# Fitting an antibody to a DUF4160 protein

Let us begin with a lysine. It sat on a strand of our target, a DUF4160 domain-containing protein from Bacteroidota, and brought a positive charge to a site it shared with a largely hydrophobic N-terminal stretch and two arginines.

Here was the target: MPTLFILFGFKFMFYSNDHTPIHIHAVRGGVSAKFNVLPDVVLVENNGMKPAELKLVESIVEENKDIIIERWNTFFNGNK

And here was the starting antibody Fv: VH: QITLKESGPTLVKPTQTLTLTCTVSGFSLTSAEVHWIRQPPGKALEWLGVIYGIGDTNYNAAFMSRLTITKDNSKNQVVLTMNNMDPVDTATYYCARESDDYVALGYWGQGTLVTVSS VL: DIQMTQSPSSLSASVGDRVTITCKASQDILEQLAWYQQKPGKAPKLLIYDASKRHTGVPDRFSGSGYGTDFTFTISSLQPEDIATYFCQQFLGTSWTFGQGTKLEIK

Structure prediction before any mutation:
């Protein structure tokens, strides 16, 4: 499960599956959240993140949406 | 058990390119980030950069014009390349990995001293 | 870049003493701070993460506190094996930075 980047102490990562819609996981310590990225950034799973953390993490996903989509396509849809 | 070990030349002449290899064991390079940090003798630690599991990098701006970090996931190797070495680049170079559940650097190599002199 | 300033630069204390080291960030870093111990000739060893949480296997005499810009690292009862240099390090920014270090010696 590769990490794309680390911001504010959260790892933003893909898990090994390639199921659509495009999604990203934010992970820190014992807490995590999953966001769908397309068509809109939407929280779909929350494991222990507080509302303030979710808002911060959601804003990071929104600000980095284009690079997340690009890396998803490269990683799962293959240019190898 | 997780291990990291730096290897490469211990003496480099000014203007030459330094290449250091971090060989890792006990984890996959697709599942963890590897950082490079250096420490000039008697001075503070300097973070050089990171290569993420996806393969993207982030570099310290002070070094990004001459620094490249690459990896070979199948060989368990992360490679630091630094161009145009200068005597001020004399330092012990470390590779390090984040701890399991948090981003602080919990696993460090032993370090390798690189001396830059004529 | 976020600058980290440690105080003091060095200190000398007796076994059993309470030792306090501070670290100040040039901007708000929330709790995104780690403390490392480095003994001569060795790589740094992580002691504290997220300002106050002990890394696995670290003795409970080591503790940390703080949020925002002002952080404190404490050794509650100094032991002979605690001779080292101690560094703080922030991991909020895209570039990580370390404090200049505090050299701890035992009288």

Every structure and every effect on binding described here came from a prediction model, not from the bench. Heavy- and light-chain residues carry the prefixes H: and L:, while target residues carry none. Numbering runs sequentially along each chain rather than by an antibody scheme. Each mutant was made from, and compared with, the best design so far, which we will call the parent.

## 1. H:S31D + L:L92F

When the binder took on H:S31D + L:L92F, the predicted result was improved binding. In CDR-H1, H:Ser31 had only grazed Met1, whereas the aspartate hydrogen-bonded to its backbone, and neighbouring H:Thr30 settled against Pro2 and Phe75. In CDR-L3, phenylalanine took over the leucine's contact with Phe8, pairing two aromatic rings. We cannot divide the credit, and both mutations were carried forward.

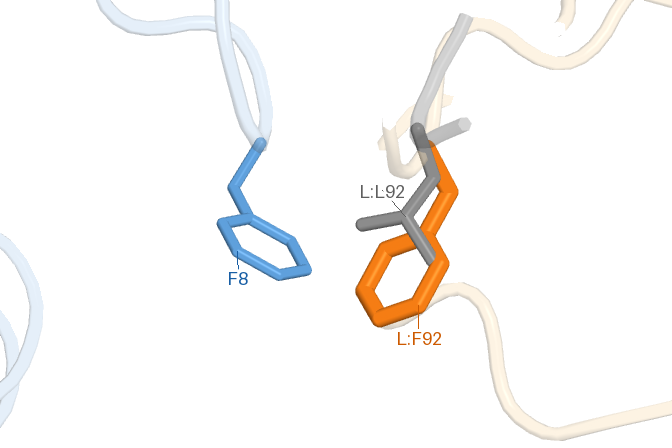
L:L92F beside Phe8, with the old side chain in gray, the new one in orange and the target in blue. In every panel, a dashed line is a polar contact in that particular model; the text goes by what most predictions agree on, which may be fewer bonds.

## 2. L:F91G

For L:F91G, the computed binding outcome against the parent was a large loss. L:Phe91 in CDR-L3 had rested on Gly9, and without its ring the antibody could not be placed reliably. A glycine leaves the target's backbone exposed, and the ring probably covered it or supported the surrounding loops.

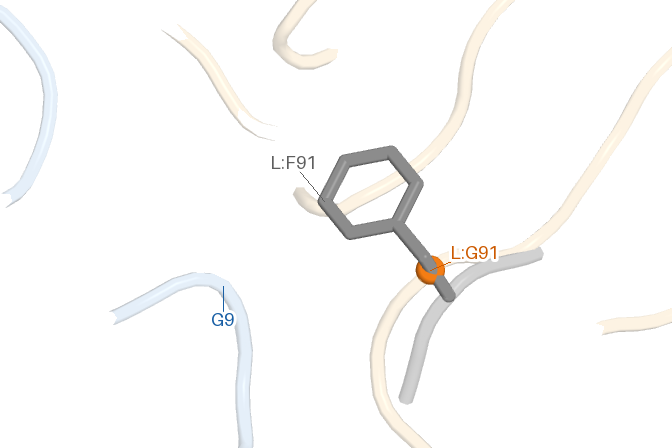
L:F91G near Gly9, with the mutant laid onto the parent's pose.

## 3. H:I54Y + L:F92I

With H:I54Y + L:F92I present, modelled binding appeared greatly diminished. H:Ile54 in CDR-H2 had nestled among Pro2, Thr3, Leu4, Phe14, Arg71 and Phe75, while L:Phe92 had met Phe8. The mutant gave no trustworthy arrangement. Tyrosine may have crowded the isoleucine's pocket, but either mutation could have been responsible.

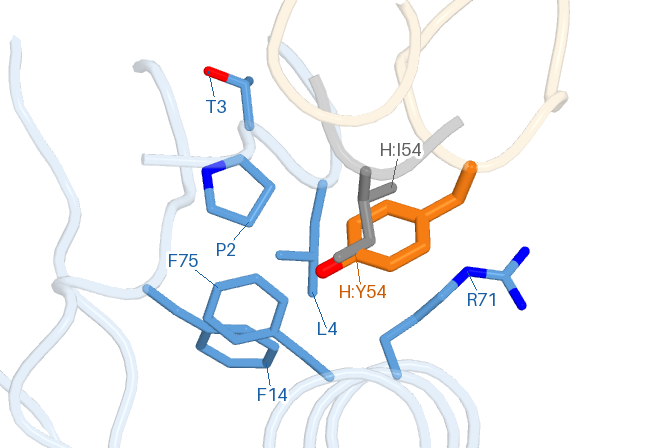
H:I54Y among Pro2, Thr3, Leu4, Phe14, Arg71 and Phe75.

## 4. H:E98D

Giving the binder H:E98D improved its predicted binding. H:Glu98 in CDR-H3 had formed a salt bridge with Lys11, our opening lysine. The shorter aspartate only brushed Lys11 and Ile6, and L:Phe91 came off Gly9, but the backbones of H:Ser99 and H:Asp100 gained hydrogen bonds to Lys11. Perhaps the smaller acid let the loop close around the lysine. This became the parent.

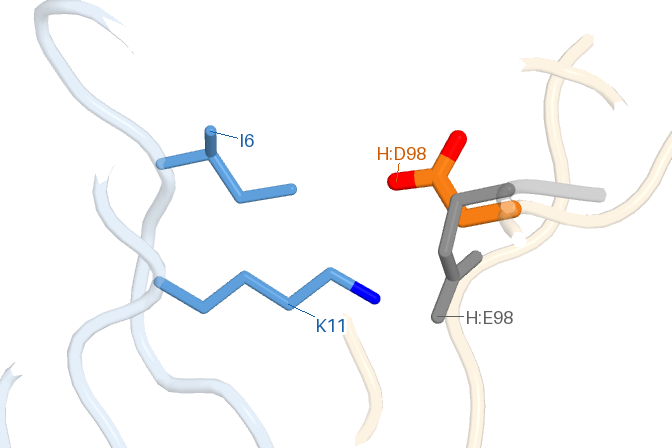
H:E98D beside Ile6 and Lys11.

## 5. H:D56E

The outcome for H:D56E, set against the parent, was a large loss of predicted binding. This CDR-H2 position kept its salt bridge to Arg71 and added packing against Ile67 and Arg71, while H:Tyr52 gained a hydrogen bond to the Ile6 backbone. Notice that the contacts grew, so they did not explain the result.

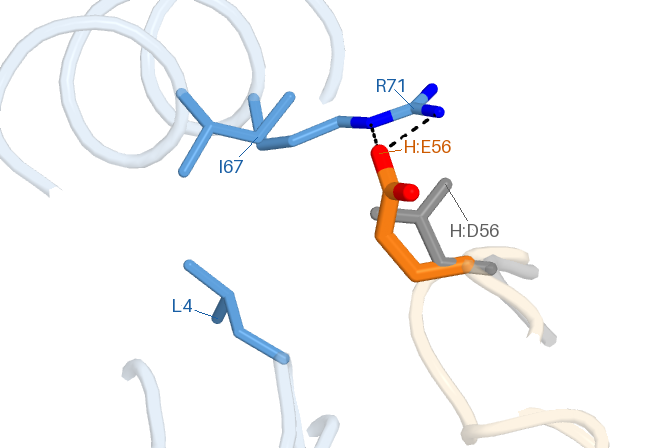
H:D56E with Leu4, Ile67 and Arg71.

## 6. H:V103Y

In the presence of H:V103Y, computed binding appeared diminished. The CDR-H3 valine had lain against Ile6 and Gly9. Tyrosine left Ile6, reached Arg28 and hydrogen-bonded to the Gly9 backbone, but the loop lost its backbone bonds from H:Ser99 and H:Asp100 to Lys11 and from H:Asp101 to Gly29. The larger ring seemed to have displaced its own loop.

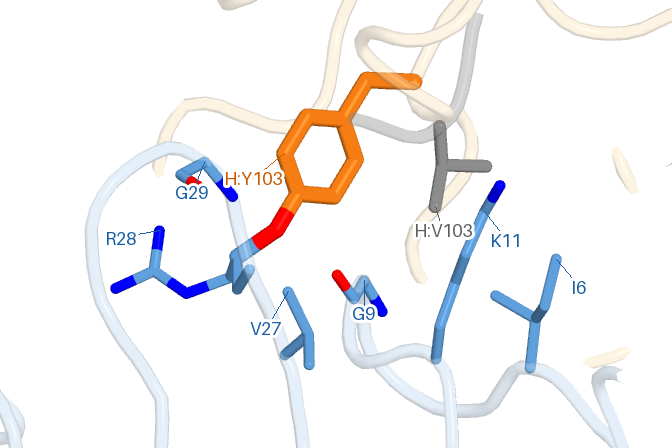
H:V103Y with Ile6, Gly9, Lys11, Val27, Arg28 and Gly29.

## 7. H:Y52E + H:D101Y

Once the binder took on H:Y52E + H:D101Y, the prediction was a severe loss of binding. H:Tyr52 in CDR-H2 had stretched along Thr3, Leu4, Phe5 and Ile6, and H:Asp101 had bonded to Gly29, backbone to backbone. No dependable complex emerged. A charge on that hydrophobic stretch was a plausible cause, though the pairing left this unproven.

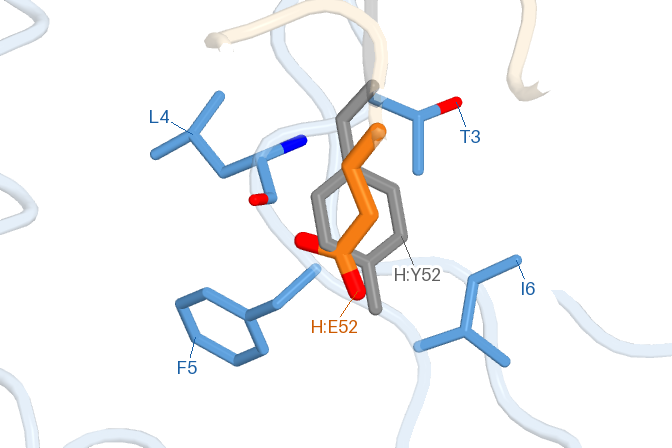
H:Y52E along Thr3, Leu4, Phe5 and Ile6.

## 8. H:I54W

For H:I54W, the modelled outcome relative to the parent was a large loss of binding. The isoleucine had both filled its pocket and made a backbone hydrogen bond with Thr3; with tryptophan, the antibody's position became uncertain. This time the mutation stood alone, suggesting that the pocket had little room for a bulky ring.

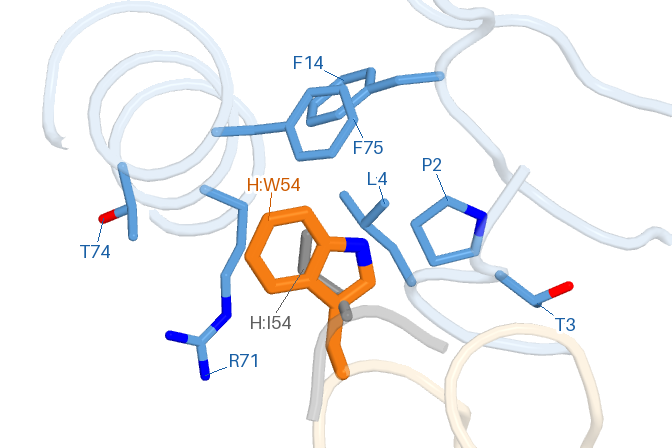
H:I54W among Pro2, Thr3, Leu4, Phe14, Arg71, Thr74 and Phe75.

## 9. H:S99L

With H:S99L in place, predicted binding appeared enhanced. Leucine kept the serine's backbone hydrogen bond to Lys11, and nearby H:Asp101 gained packing against Gly29. The new side chain made no evident target contact, so it may have acted by shaping CDR-H3. The mutation was kept.

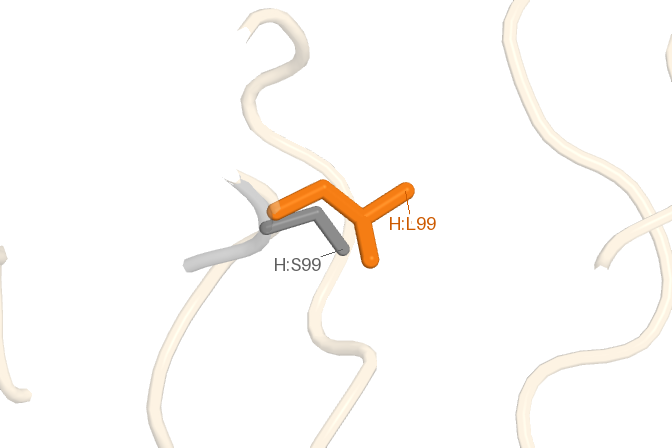
H:S99L, with no target residue close enough to be drawn.

## 10. H:Y52N

Introducing H:Y52N resulted in a steep drop in predicted binding. The tyrosine had covered the run from Thr3 to Ile6, and the asparagine mutant found no convincing placement. Like glutamate earlier, asparagine offered a smaller, polar side chain where a broad ring was apparently needed.

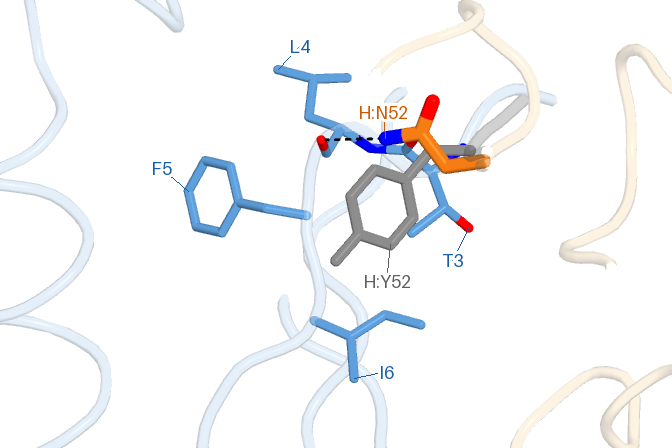
H:Y52N along Thr3, Leu4, Phe5 and Ile6.

## 11. H:G53A

The computed outcome for H:G53A, compared with the parent, was a large loss of binding. Alanine preserved this CDR-H2 position's backbone bond with Thr3 and added contact with Pro2 and Thr3. However, H:Thr30 lost Pro2 and Phe75, and H:Ile54 lost Phe14. A single methyl group seemed enough to wedge the surfaces apart.

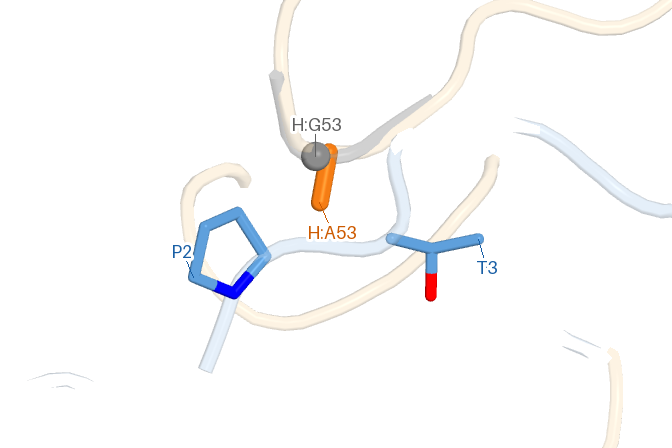
H:G53A beside Pro2 and Thr3.

## 12. H:I54Q

In the presence of H:I54Q, modelled binding appeared much weaker. Glutamine kept the backbone bond with Thr3 but packed against only Pro2 and Leu4. H:Thr30 and H:Gly53 lost their holds too, although L:Gln32 gained contacts elsewhere. So avoiding a ring was not sufficient; the pocket probably preferred something both compact and hydrophobic.

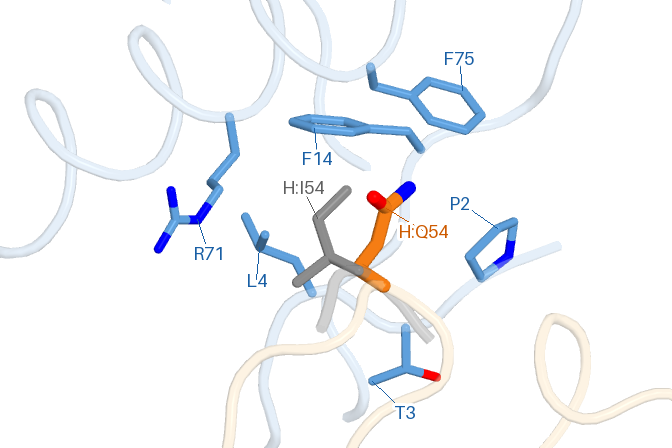
H:I54Q among Pro2, Thr3, Leu4, Phe14, Arg71 and Phe75.

## 13. L:L30D

When the binder acquired L:L30D, the result was a predicted improvement in binding. The CDR-L1 leucine had made no lasting target contact, whereas aspartate formed a salt bridge with Arg28, plausibly the source of the gain. L:Gln32 also met Arg28, and L:Phe91 made a backbone bond with Gly9, while H:Asp101 let go of Gly29. This mutant became the parent.

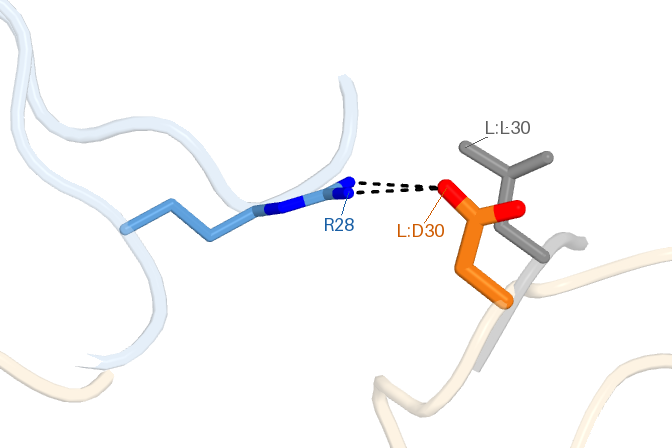
L:L30D beside Arg28.

## 14. H:D100I

For H:D100I, the predicted binding outcome against the parent was essentially a wash. Isoleucine kept the hydrogen bond to Lys11, though H:Asp101 lost contact with Val27. That bond came from the CDR-H3 backbone, which may be why such different side chains served about equally. The parent kept its aspartate.

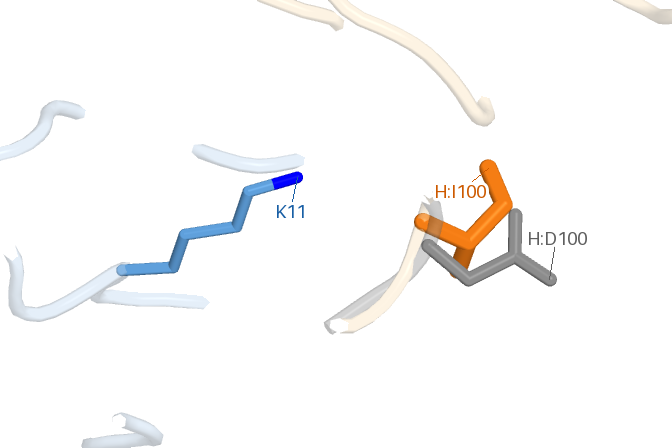
H:D100I beside Lys11.

## 15. H:D31V

With H:D31V present, computed binding appeared sharply reduced. Valine leaned on Met1, but its side chain could not hydrogen-bond to the backbone there, and H:Thr30 lost Pro2 and Phe75. Those contacts had arrived with the first mutant, suggesting that the aspartate helped to anchor CDR-H1.

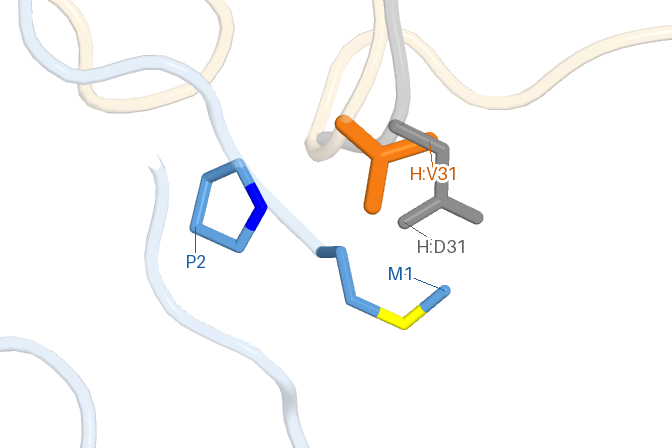
H:D31V beside Met1 and Pro2.

## 16. L:W96V

Giving the binder L:W96V brought a loss of predicted binding. The CDR-L3 tryptophan had reached Ile6, whereas valine made no consistent target contact. The salt bridge from L:Glu31 to Arg28 and the bond from L:Phe91 to Gly9 also went, despite new backbone bonds elsewhere. Valine was probably too short to fill the space.

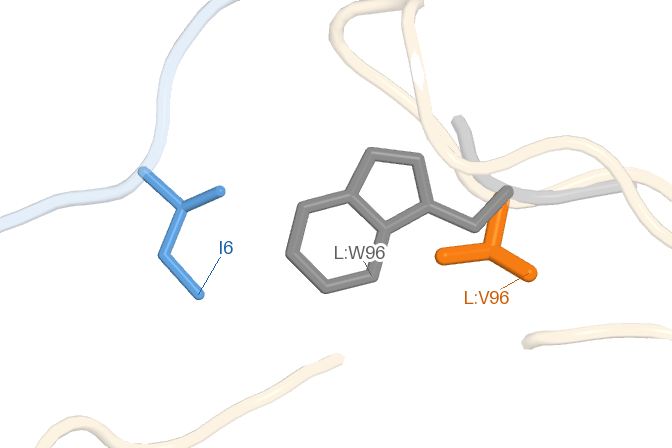
L:W96V near Ile6.

## 17. H:I54Y + L:Q32F

The outcome for H:I54Y + L:Q32F, judged against the parent, was a large loss of modelled binding. In CDR-L1, phenylalanine kept the glutamine's contacts with Gly9 and Arg28 and added Phe8. H:Tyr54, however, lacked the isoleucine's packing against Thr3 and Phe14, and H:Thr30 and H:Gly53 lost their contacts. The other mutants at H:Ile54 made tyrosine the likelier cause, but it was never tried alone.

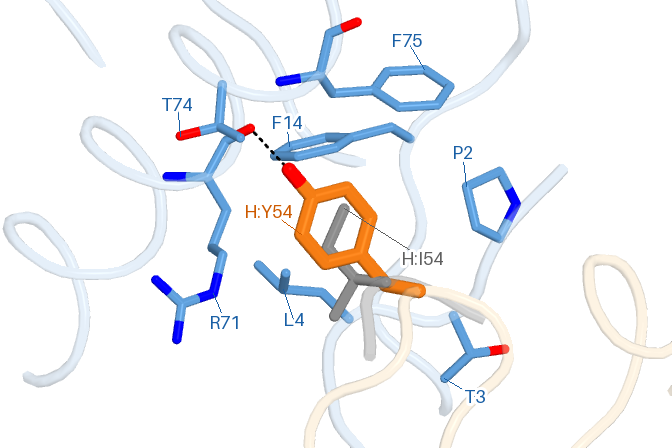
H:I54Y among Pro2, Thr3, Leu4, Phe14, Arg71, Thr74 and Phe75.

## 18. L:W96R

In the presence of L:W96R, predicted binding appeared diminished. Arginine only skimmed Ile6, H:Glu33 lost its packing against Thr3, and H:Asp98 lost a salt bridge that it had by then formed with Lys11. Neither valine nor arginine seemed able to replace the tryptophan's broad nonpolar face.

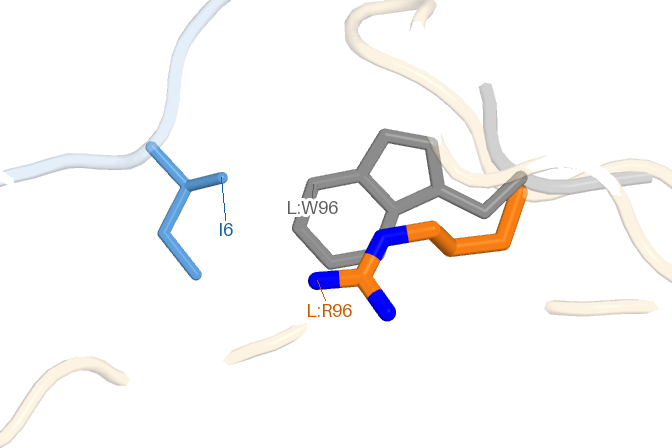
L:W96R near Ile6.

## What the target wanted

The best design was mutant 13, which carried H:S31D + H:E98D + H:S99L + L:L30D + L:L92F. It was predicted to bind far better than the starting antibody, and its interface was modelled with confidence.

Here was its sequence: VH: QITLKESGPTLVKPTQTLTLTCTVSGFSLTDAEVHWIRQPPGKALEWLGVIYGIGDTNYNAAFMSRLTITKDNSKNQVVLTMNNMDPVDTATYYCARDLDDYVALGYWGQGTLVTVSS VL: DIQMTQSPSSLSASVGDRVTITCKASQDIDEQLAWYQQKPGKAPKLLIYDASKRHTGVPDRFSGSGYGTDFTFTISSLQPEDIATYFCQQFFGTSWTFGQGTKLEIK

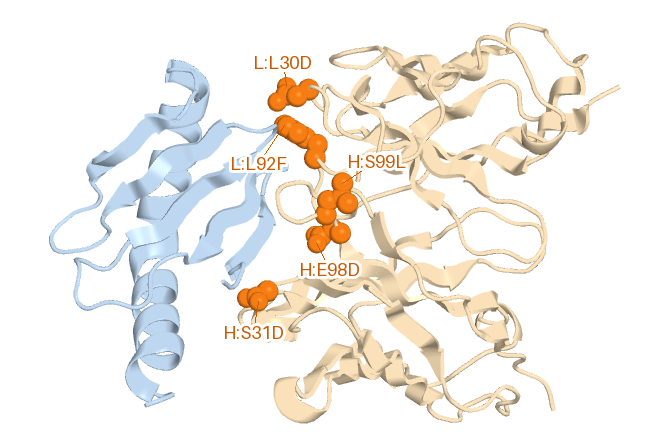
The whole final complex, with the target in pale blue, the binder in pale orange and the side chains that differ from the start as orange spheres.

So what should we take away? Along the target's N-terminal stretch, the predictions favored a close fit from CDR-H2: an aromatic H:Tyr52, a tiny H:Gly53 and a compact, hydrophobic H:Ile54. Short acids flanked that core, with H:Asp31 at the Met1 backbone and H:Asp56 at Arg71.

Around Lys11, the favored design combined salt bridges from H:Glu33 and H:Asp98 with hydrogen bonds from the CDR-H3 backbone. That loop did best with H:Leu99 and a small H:Val103, while H:Asp100 tolerated isoleucine. In the light chain, the acids L:Asp30 and L:Glu31 faced Arg28, and the aromatic residues L:Phe91, L:Phe92 and L:Trp96 met Gly9, Phe8 and Ile6, respectively.

The predictions argued against stripping the rings from H:Tyr52, L:Phe91 or L:Trp96, against enlarging H:Gly53, H:Asp56 or H:Val103, and against bulky or polar replacements for H:Ile54. Several mutants gained a contact while their neighbours lost others, so each mutation had to be judged across the whole interface.